A minibinder and its mutants against quinol monooxygenase YgiN

The starting design was a helical minibinder of 94 residues that took up no reliably defined position on its target, the quinol monooxygenase YgiN from Pseudonocardiaceae.

Target sequence: MILTITELLVVPGAEAEFLIAVDKALPELLGAAGCHSARLVRCTSAPERFVLLSEWATLESHTEDFYRSEAFLRWRDAVSEHLCEPPRVEHAEDLTGLITR

Starting design: MTKEEMLEIAKKYGKKDEELFEAMVKIAGPGMKNYYKKHIKEIKSLLSEVAEAMKEGPDSPKNKEIIKEYKQKLYEGFMFIDDEIEVLAAVVLN

This is the structural model for those sequences.
């Protein structure tokens, strides 16, 4: 299980429009093969900074399959209009199941 | 859009920064267009590396590694996908 951490820096003042765009586009992400969940959170001290937390079966499900898909193109177009810069993306192994017994 | 459709669009544009920017918006979409315009020189430099490796021989192990590396940079830095990168690299050679 891979947790993908996507930092999204929104143009100040466009946060409401960004949230509408993400809400419309989220099915493209959740419908992607290998995507198990997605959760959008907002930095409480910096309201223009959002983090998308998504779970993927494998790293390749995101870095190869999703990124090469038509769903990614629709996701990219929907969310990128309101961003100051490209998303920062990191992939992490979820170790919670190994440490919380 | 298919790669063949992208190539047809790409024939209309040359390597000058303004034309390359227009091609990028047409092929990859208008999303972060202001960010692309701001970084057009960097994007063109990265595309030129892909274009040169493809022109020299995309099947050699050295050039395959170069193409993979610079495609990853263009994807991570600017959200371009493989087909878009290959088409835009061809524009840089026009």
């Amino acid at each position: 299980m891979i947790l993908t951490i996507t930092e999204l820096l929104v143009v100040p003042g466009a946060e409401a429009e960004f949230l509408i765009a993400v809400d419309k586009a989220l099915p493209e992400l959740l419908g992607a093969a290998g995507c198990h969940s997605a959760r959008l959170v907002r930095c409480t001290s910096a309201p223009e900074r959002f983090v998308l937390l998504s779970e993927w079966a494998t790293l390749e499900s995101h870095t190869e399959d999703f990124y090469r898909s038509e769903a990614f193109l629709r996701w990219r177009d929907a969310v990128s209009e309101h961003l100051c810069e490209p998303p920062r993306v990191e992939h992490a192994e979820d170790l919670t199941g190994l440490i919380t017994r | 859009m298919t790669k063949e459709e992208m190539l047809e669009i790409a024939k209309k544009y040359g390597k000058k920064d303004e034309e390359l920017f227009e091609a990028m918006v047409k092929i990859a979409g208008p999303g972060m267009k202001n960010y692309y315009k701001k970084h057009i020189k960097e994007i063109k430099s990265l595309l030129s590396e892909v274009a040169e490796a493809m022109k020299e021989g995309p099947d050699s192990p050295k050039n395959k590694e170069i193409i993979k590396e610079y495609k990853q940079k263009l994807y991570e830095g600017f959200m371009f996908i493989d087909d878009e990168i290959e088409v835009l690299a061809a524009v840089v050679l026009n």

All structures and outcomes here were computed predictions, not laboratory measurements. Each mutant was made from, and compared with, the best design so far, called the reference. Mutations were always in the binder.

Under Y35H, in helix 3, the predicted interface became neither stronger nor weaker. The binder lacked a settled position with either the tyrosine or the smaller, more polar histidine ring.

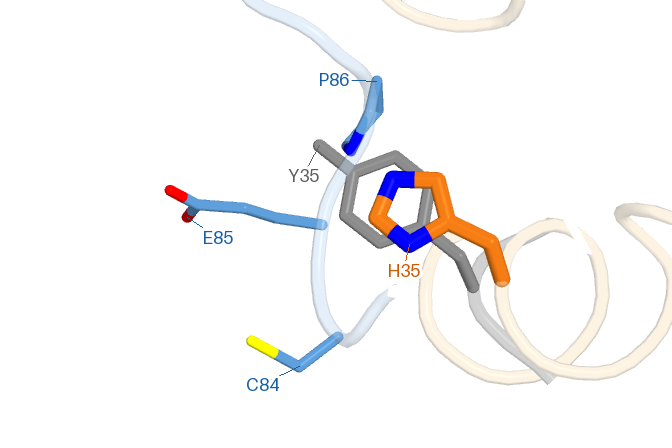
Y35H near target C84, E85 and P86, with the old side chain gray, the new one orange and target residues blue. Each close-up shows one of several predicted models, with close polar atoms joined by dashes; the text follows the consensus of the predictions, so the two can differ.

F80A left the design an equally good binder in the prediction. Trimming this loop's aromatic side chain to a methyl group left the placement uncertain.

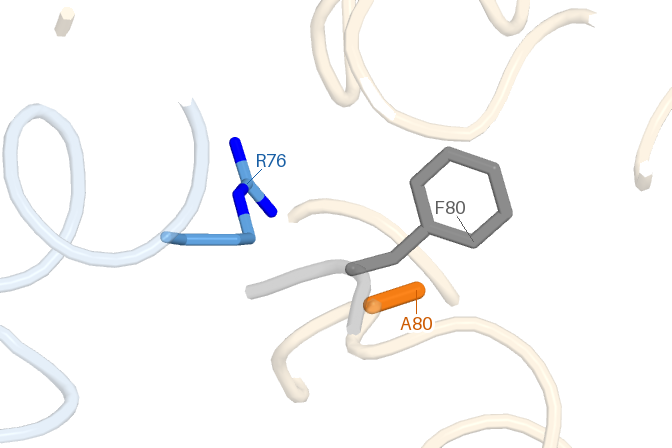
F80A near target R76.

E84R, in helix 5, was computed to be a probable wash. Neither the negative nor the positive side chain gave a dependable binding mode.

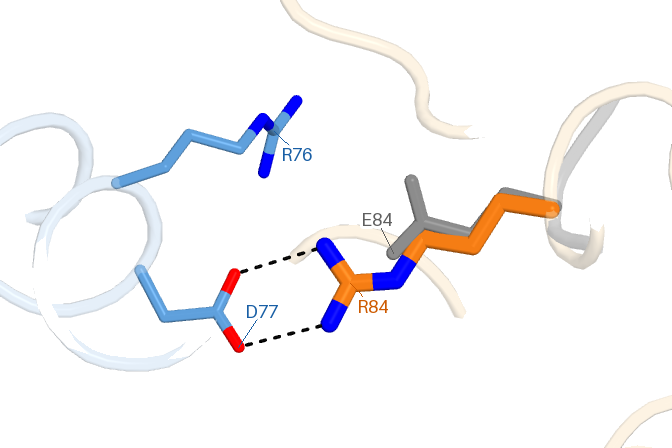
E84R near target R76 and D77, with the old binder laid onto the new pose.

Under A28E/F78D/E84K, the modelled interface became weaker. The mutations added acids to helices 2 and 4 and reversed a charge in helix 5. Without trustworthy contacts, the loss could not be traced to any one of them.

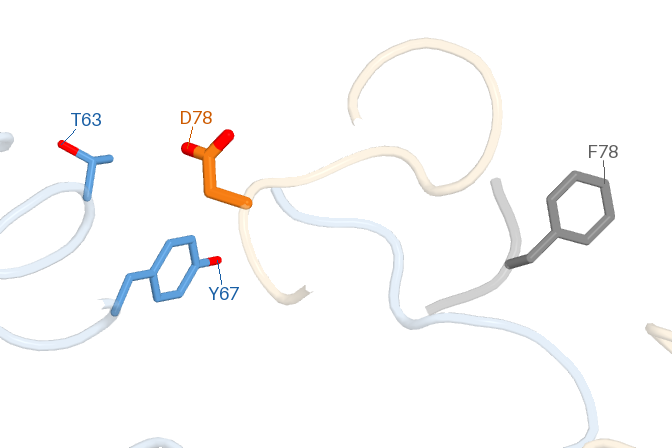
F78D near target T63 and Y67, with the old binder laid onto the new pose.

M32K left predicted binding about as good as before. A flexible hydrophobic loop residue became a charged one, and the binder still had no definite site.

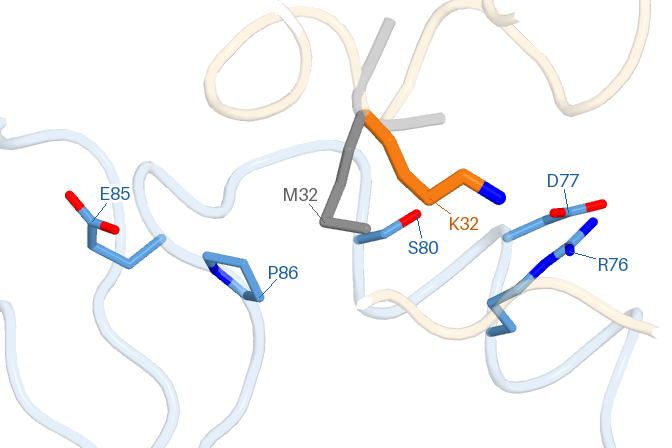
M32K near target R76, D77, S80, E85 and P86.

Y35R was predicted to be a probable impairment. The long, positive side chain left the placement unresolved, so contacts offered no explanation. The starting design remained the reference.

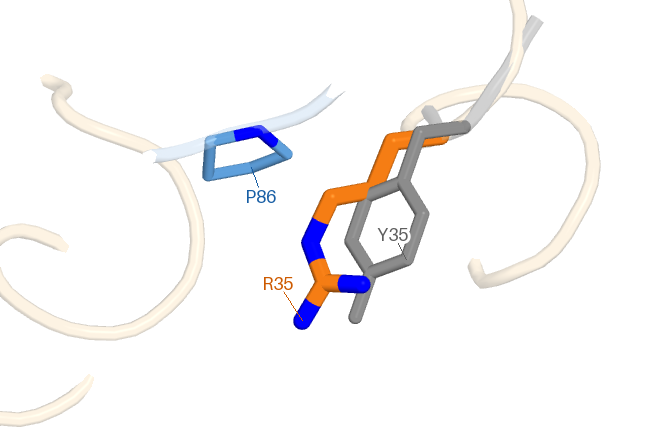
Y35R near target P86, with the old binder laid onto the new pose.

Under Y35I, the predicted interface became much stronger. The binder now had a defined position, with I35 resting against target loop residues L83, C84, E85 and P86. A compact, branched hydrocarbon probably fitted this largely nonpolar stretch better than tyrosine, histidine or arginine, which all carry polar groups. This mutant became the reference.

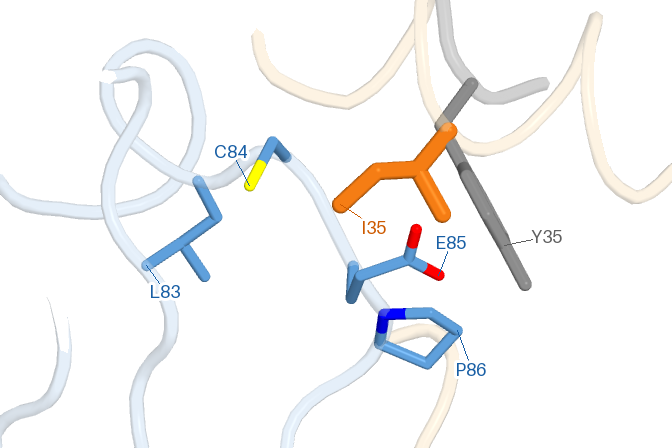
Y35I near target L83, C84, E85 and P86.

A28Y left the design a much weaker binder in the prediction. The alanine in helix 2 had only grazed target R76, whereas tyrosine lay against it. The large ring may have crowded the arginine, a reminder that added contact need not mean a better fit.

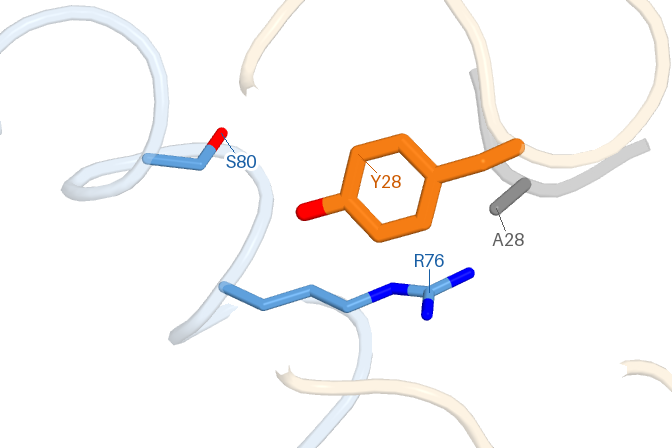
A28Y near target R76 and S80.

E49K, in helix 3, was computed to be a probable impairment. Neither side chain made lasting contact with the target. Elsewhere, binder Q72 lost its hydrogen bond to the target T63 backbone, and binder E76 left target Y67. Binder Y75 gained contact with target H62 and F72, including a hydrogen bond to the H62 backbone. The charge reversal presumably acted indirectly, by an unclear route.

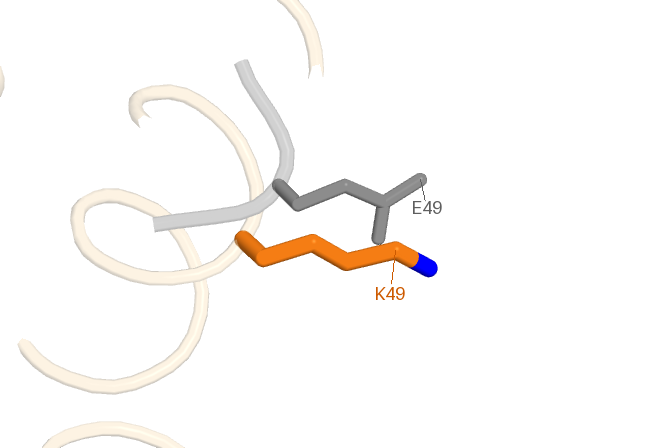
E49K, with no target residue close enough to be drawn.

Under G77N, in helix 4, the modelled interface became stronger. Glycine had only brushed target P86 and P87, while asparagine formed a hydrogen bond to the P87 backbone. A proline's carbonyl can accept a hydrogen bond from a side-chain amide, which plausibly explained the gain. G77N joined Y35I in the reference.

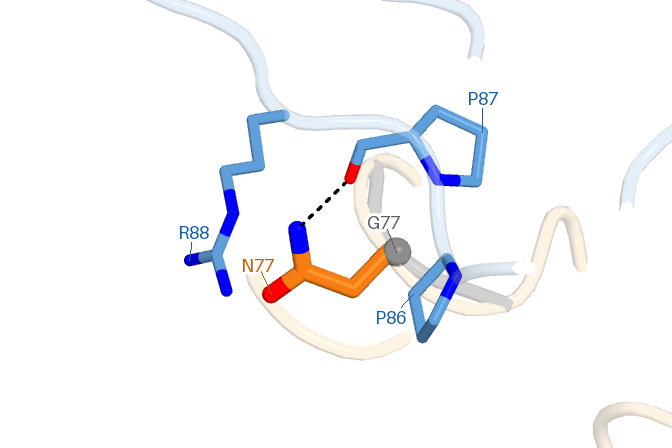
G77N near target P86, P87 and R88.

M32L left an equally good binder, as predicted. Leucine leaned on target S80 just as methionine had, suggesting that either hydrophobic chain could serve. A new contact between binder M79 and target V79 brought no evident benefit, and M32 was retained.

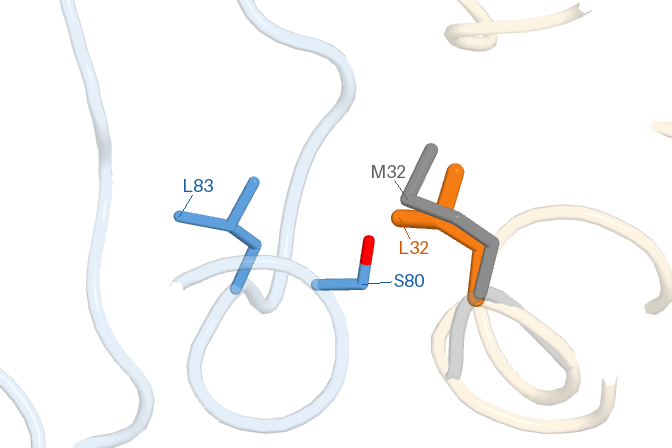
M32L near target S80 and L83.

Q72L, in helix 4, was a probable wash in the computed comparison. Glutamine had touched target T63 and hydrogen-bonded to its backbone. Leucine gave up the bond but reached target Y67 as well as T63, apparently an even trade of polar for nonpolar contact. The reference was unchanged.

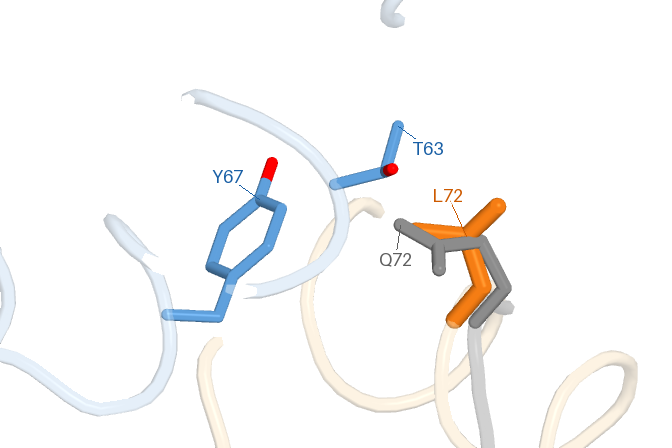
Q72L near target T63 and Y67.

Under Q72L/I81G/D82E, the predicted interface became stronger. L72 again exchanged the hydrogen bond for packing against target T63 and Y67. Loop residue I81 had rested on target F72 and L73, whereas glycine only skimmed these and R76. In helix 5, the longer E82 kept aspartate's salt bridge to target R68 and also lay against that residue. The binder A28 backbone gained a hydrogen bond to target R76.

Since Q72L alone had made little difference, the gain probably involved a more flexible loop, the longer acid or the combination. All three mutations entered the reference.

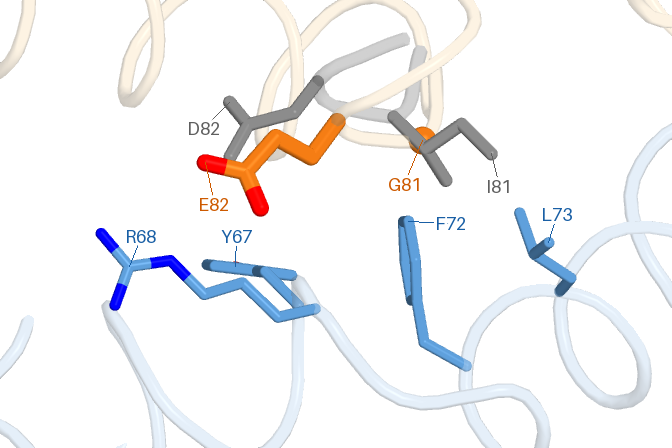
I81G/D82E near target Y67, R68, F72 and L73.

E84Y left the design a weaker predicted binder. Glutamate's salt bridge to target R76 gave way to a tyrosine contact with target L73. Hydrogen bonds appeared from binder Y36 to target R76 and from binder E76 to target Y67, but seemingly did not compensate. The charge pair appeared to matter in this binding mode; the harmless E84R had been tested before the binder had a settled position.

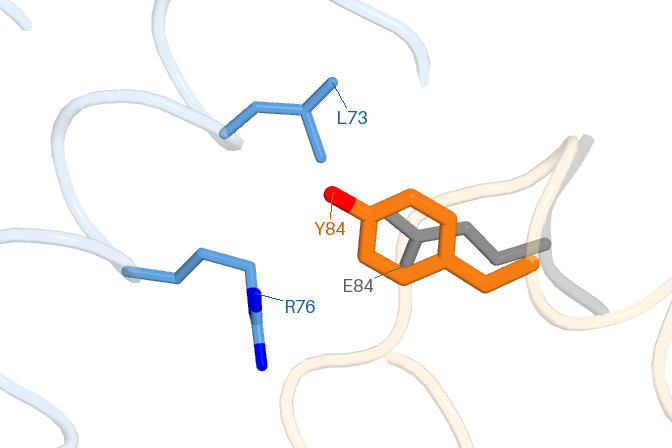
E84Y near target L73 and R76.

Y75K, in helix 4, was modelled as a probable wash. Lysine preserved the contact with target Y67, perhaps through its hydrocarbon stem. It also brought a positive charge near target R68, and the salt bridge between binder K68 and target E64 disappeared. The contacts did not reveal why this cost so little. Y75 stayed.

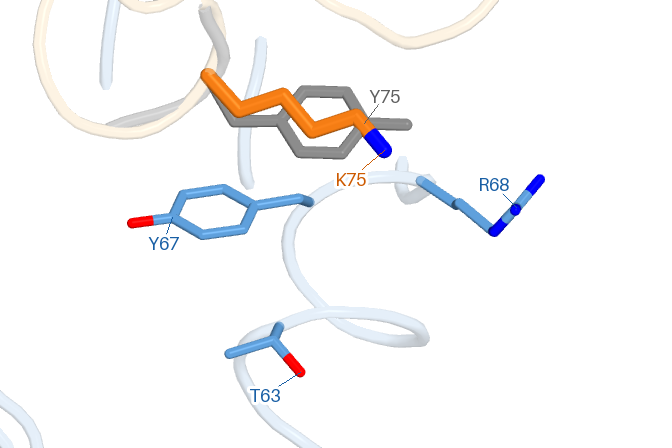
Y75K near target T63, Y67 and R68.

Under M79D, the computed interface became much weaker. Both loop residues touched target F72, R76 and P87 and hydrogen-bonded to R76 through their own backbone. Aspartate, however, placed a charge beside nonpolar rings, where shedding water was probably costly. Binder A28, K68 and L72 also lost their respective interactions with target R76, E64 and Y67, while binder Y75 gained packing and hydrogen bonds with target H62.

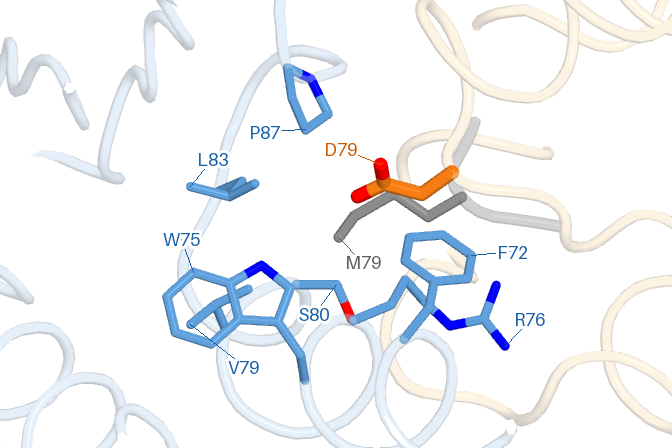
M79D near target F72, W75, R76, V79, S80, L83 and P87.

E76D/G81S/E82D left a much weaker binder in the prediction. In helix 4, D76 kept the contact with target V89 and the hydrogen bond to target H91, but leaned on H91 in place of Y67. S81 met target F72. D82 retained its interactions with target R68 and added packing and hydrogen bonds with target Y67. Meanwhile, binder K68 parted from target E64, and binder L72 from target Y67. The rearrangement may have unsettled helix 4, but no single mutation could be blamed.

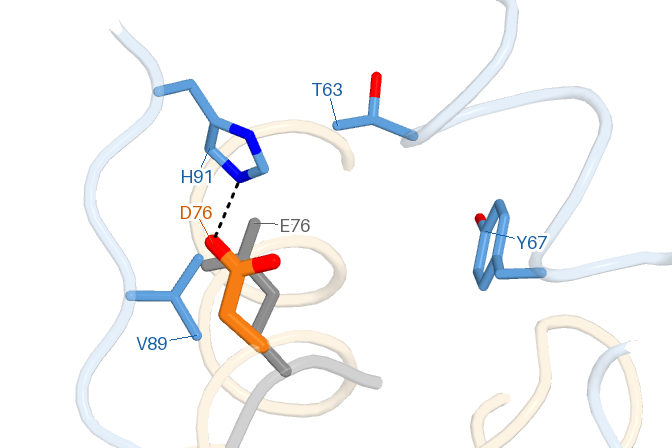
E76D, from the triple mutant, near target T63, Y67, V89 and H91.

A28G was predicted to be a probable wash. The backbone hydrogen bond to target R76 faded to a glancing contact, suggesting that it was dispensable. Taken with A28Y, this implied that small size mattered more here. The reference kept alanine.

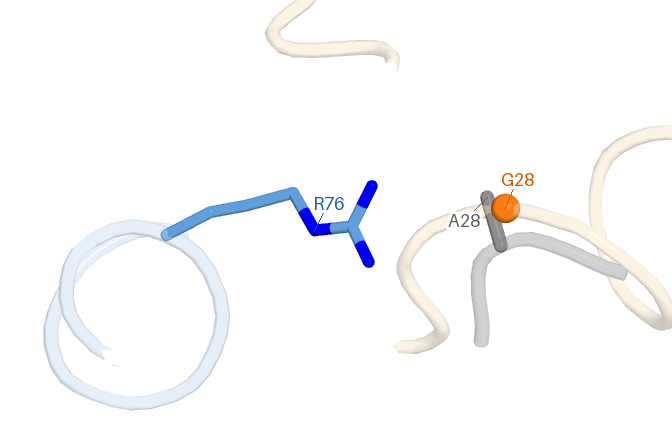
A28G near target R76.

Under E76D alone, the modelled interface became neither stronger nor weaker. The shorter acid still touched target Y67 and V89, and hydrogen-bonded to Y67 instead of H91. The large loss with E76D/G81S/E82D therefore probably arose from positions 81 and 82, or from their interplay with D76. E76 was retained.

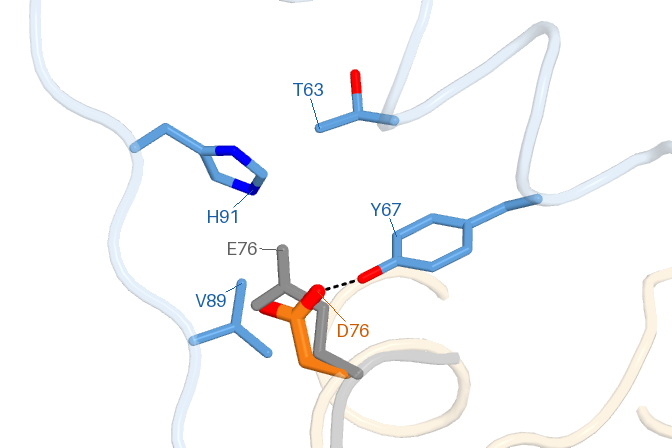
E76D near target T63, Y67, V89 and H91.

The best design of the series was Y35I/Q72L/G77N/I81G/D82E. It had a confidently modelled interface and was predicted to be far better than the start.

Final design: MTKEEMLEIAKKYGKKDEELFEAMVKIAGPGMKNIYKKHIKEIKSLLSEVAEAMKEGPDSPKNKEIIKEYKLKLYENFMFGEDEIEVLAAVVLN

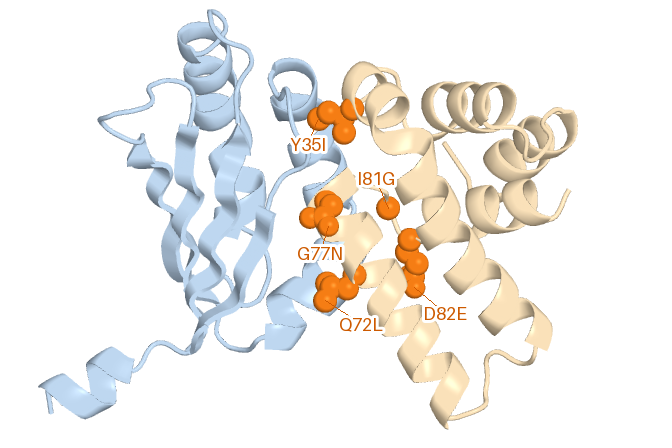
The final complex, with the target pale blue, the binder pale orange and side chains that differ from the start as orange spheres.

Against this target, the predictions favored nonpolar anchors flanked by polar partners. The clearest preferences were a compact, branched hydrophobic residue at binder position 35, facing the target loop from L83 to P86, and a nonpolar chain such as methionine at 79, among target F72, R76 and P87. They also favored asparagine at 77 for the target P87 backbone and an acid at 84 for target R76. Leucine at 72, glycine at 81 and glutamate at 82, the last paired with target R68, were favored as a set.

Binder position 28 accepted alanine or glycine, 32 methionine or leucine, 75 tyrosine or lysine, and 76 either acid when changed alone. The predictions disfavored a bulky ring at 28, polar rings or arginine at 35, lysine at 49, aspartate at 79, tyrosine at 84, and serine at 81 combined with shortened acids at 76 and 82.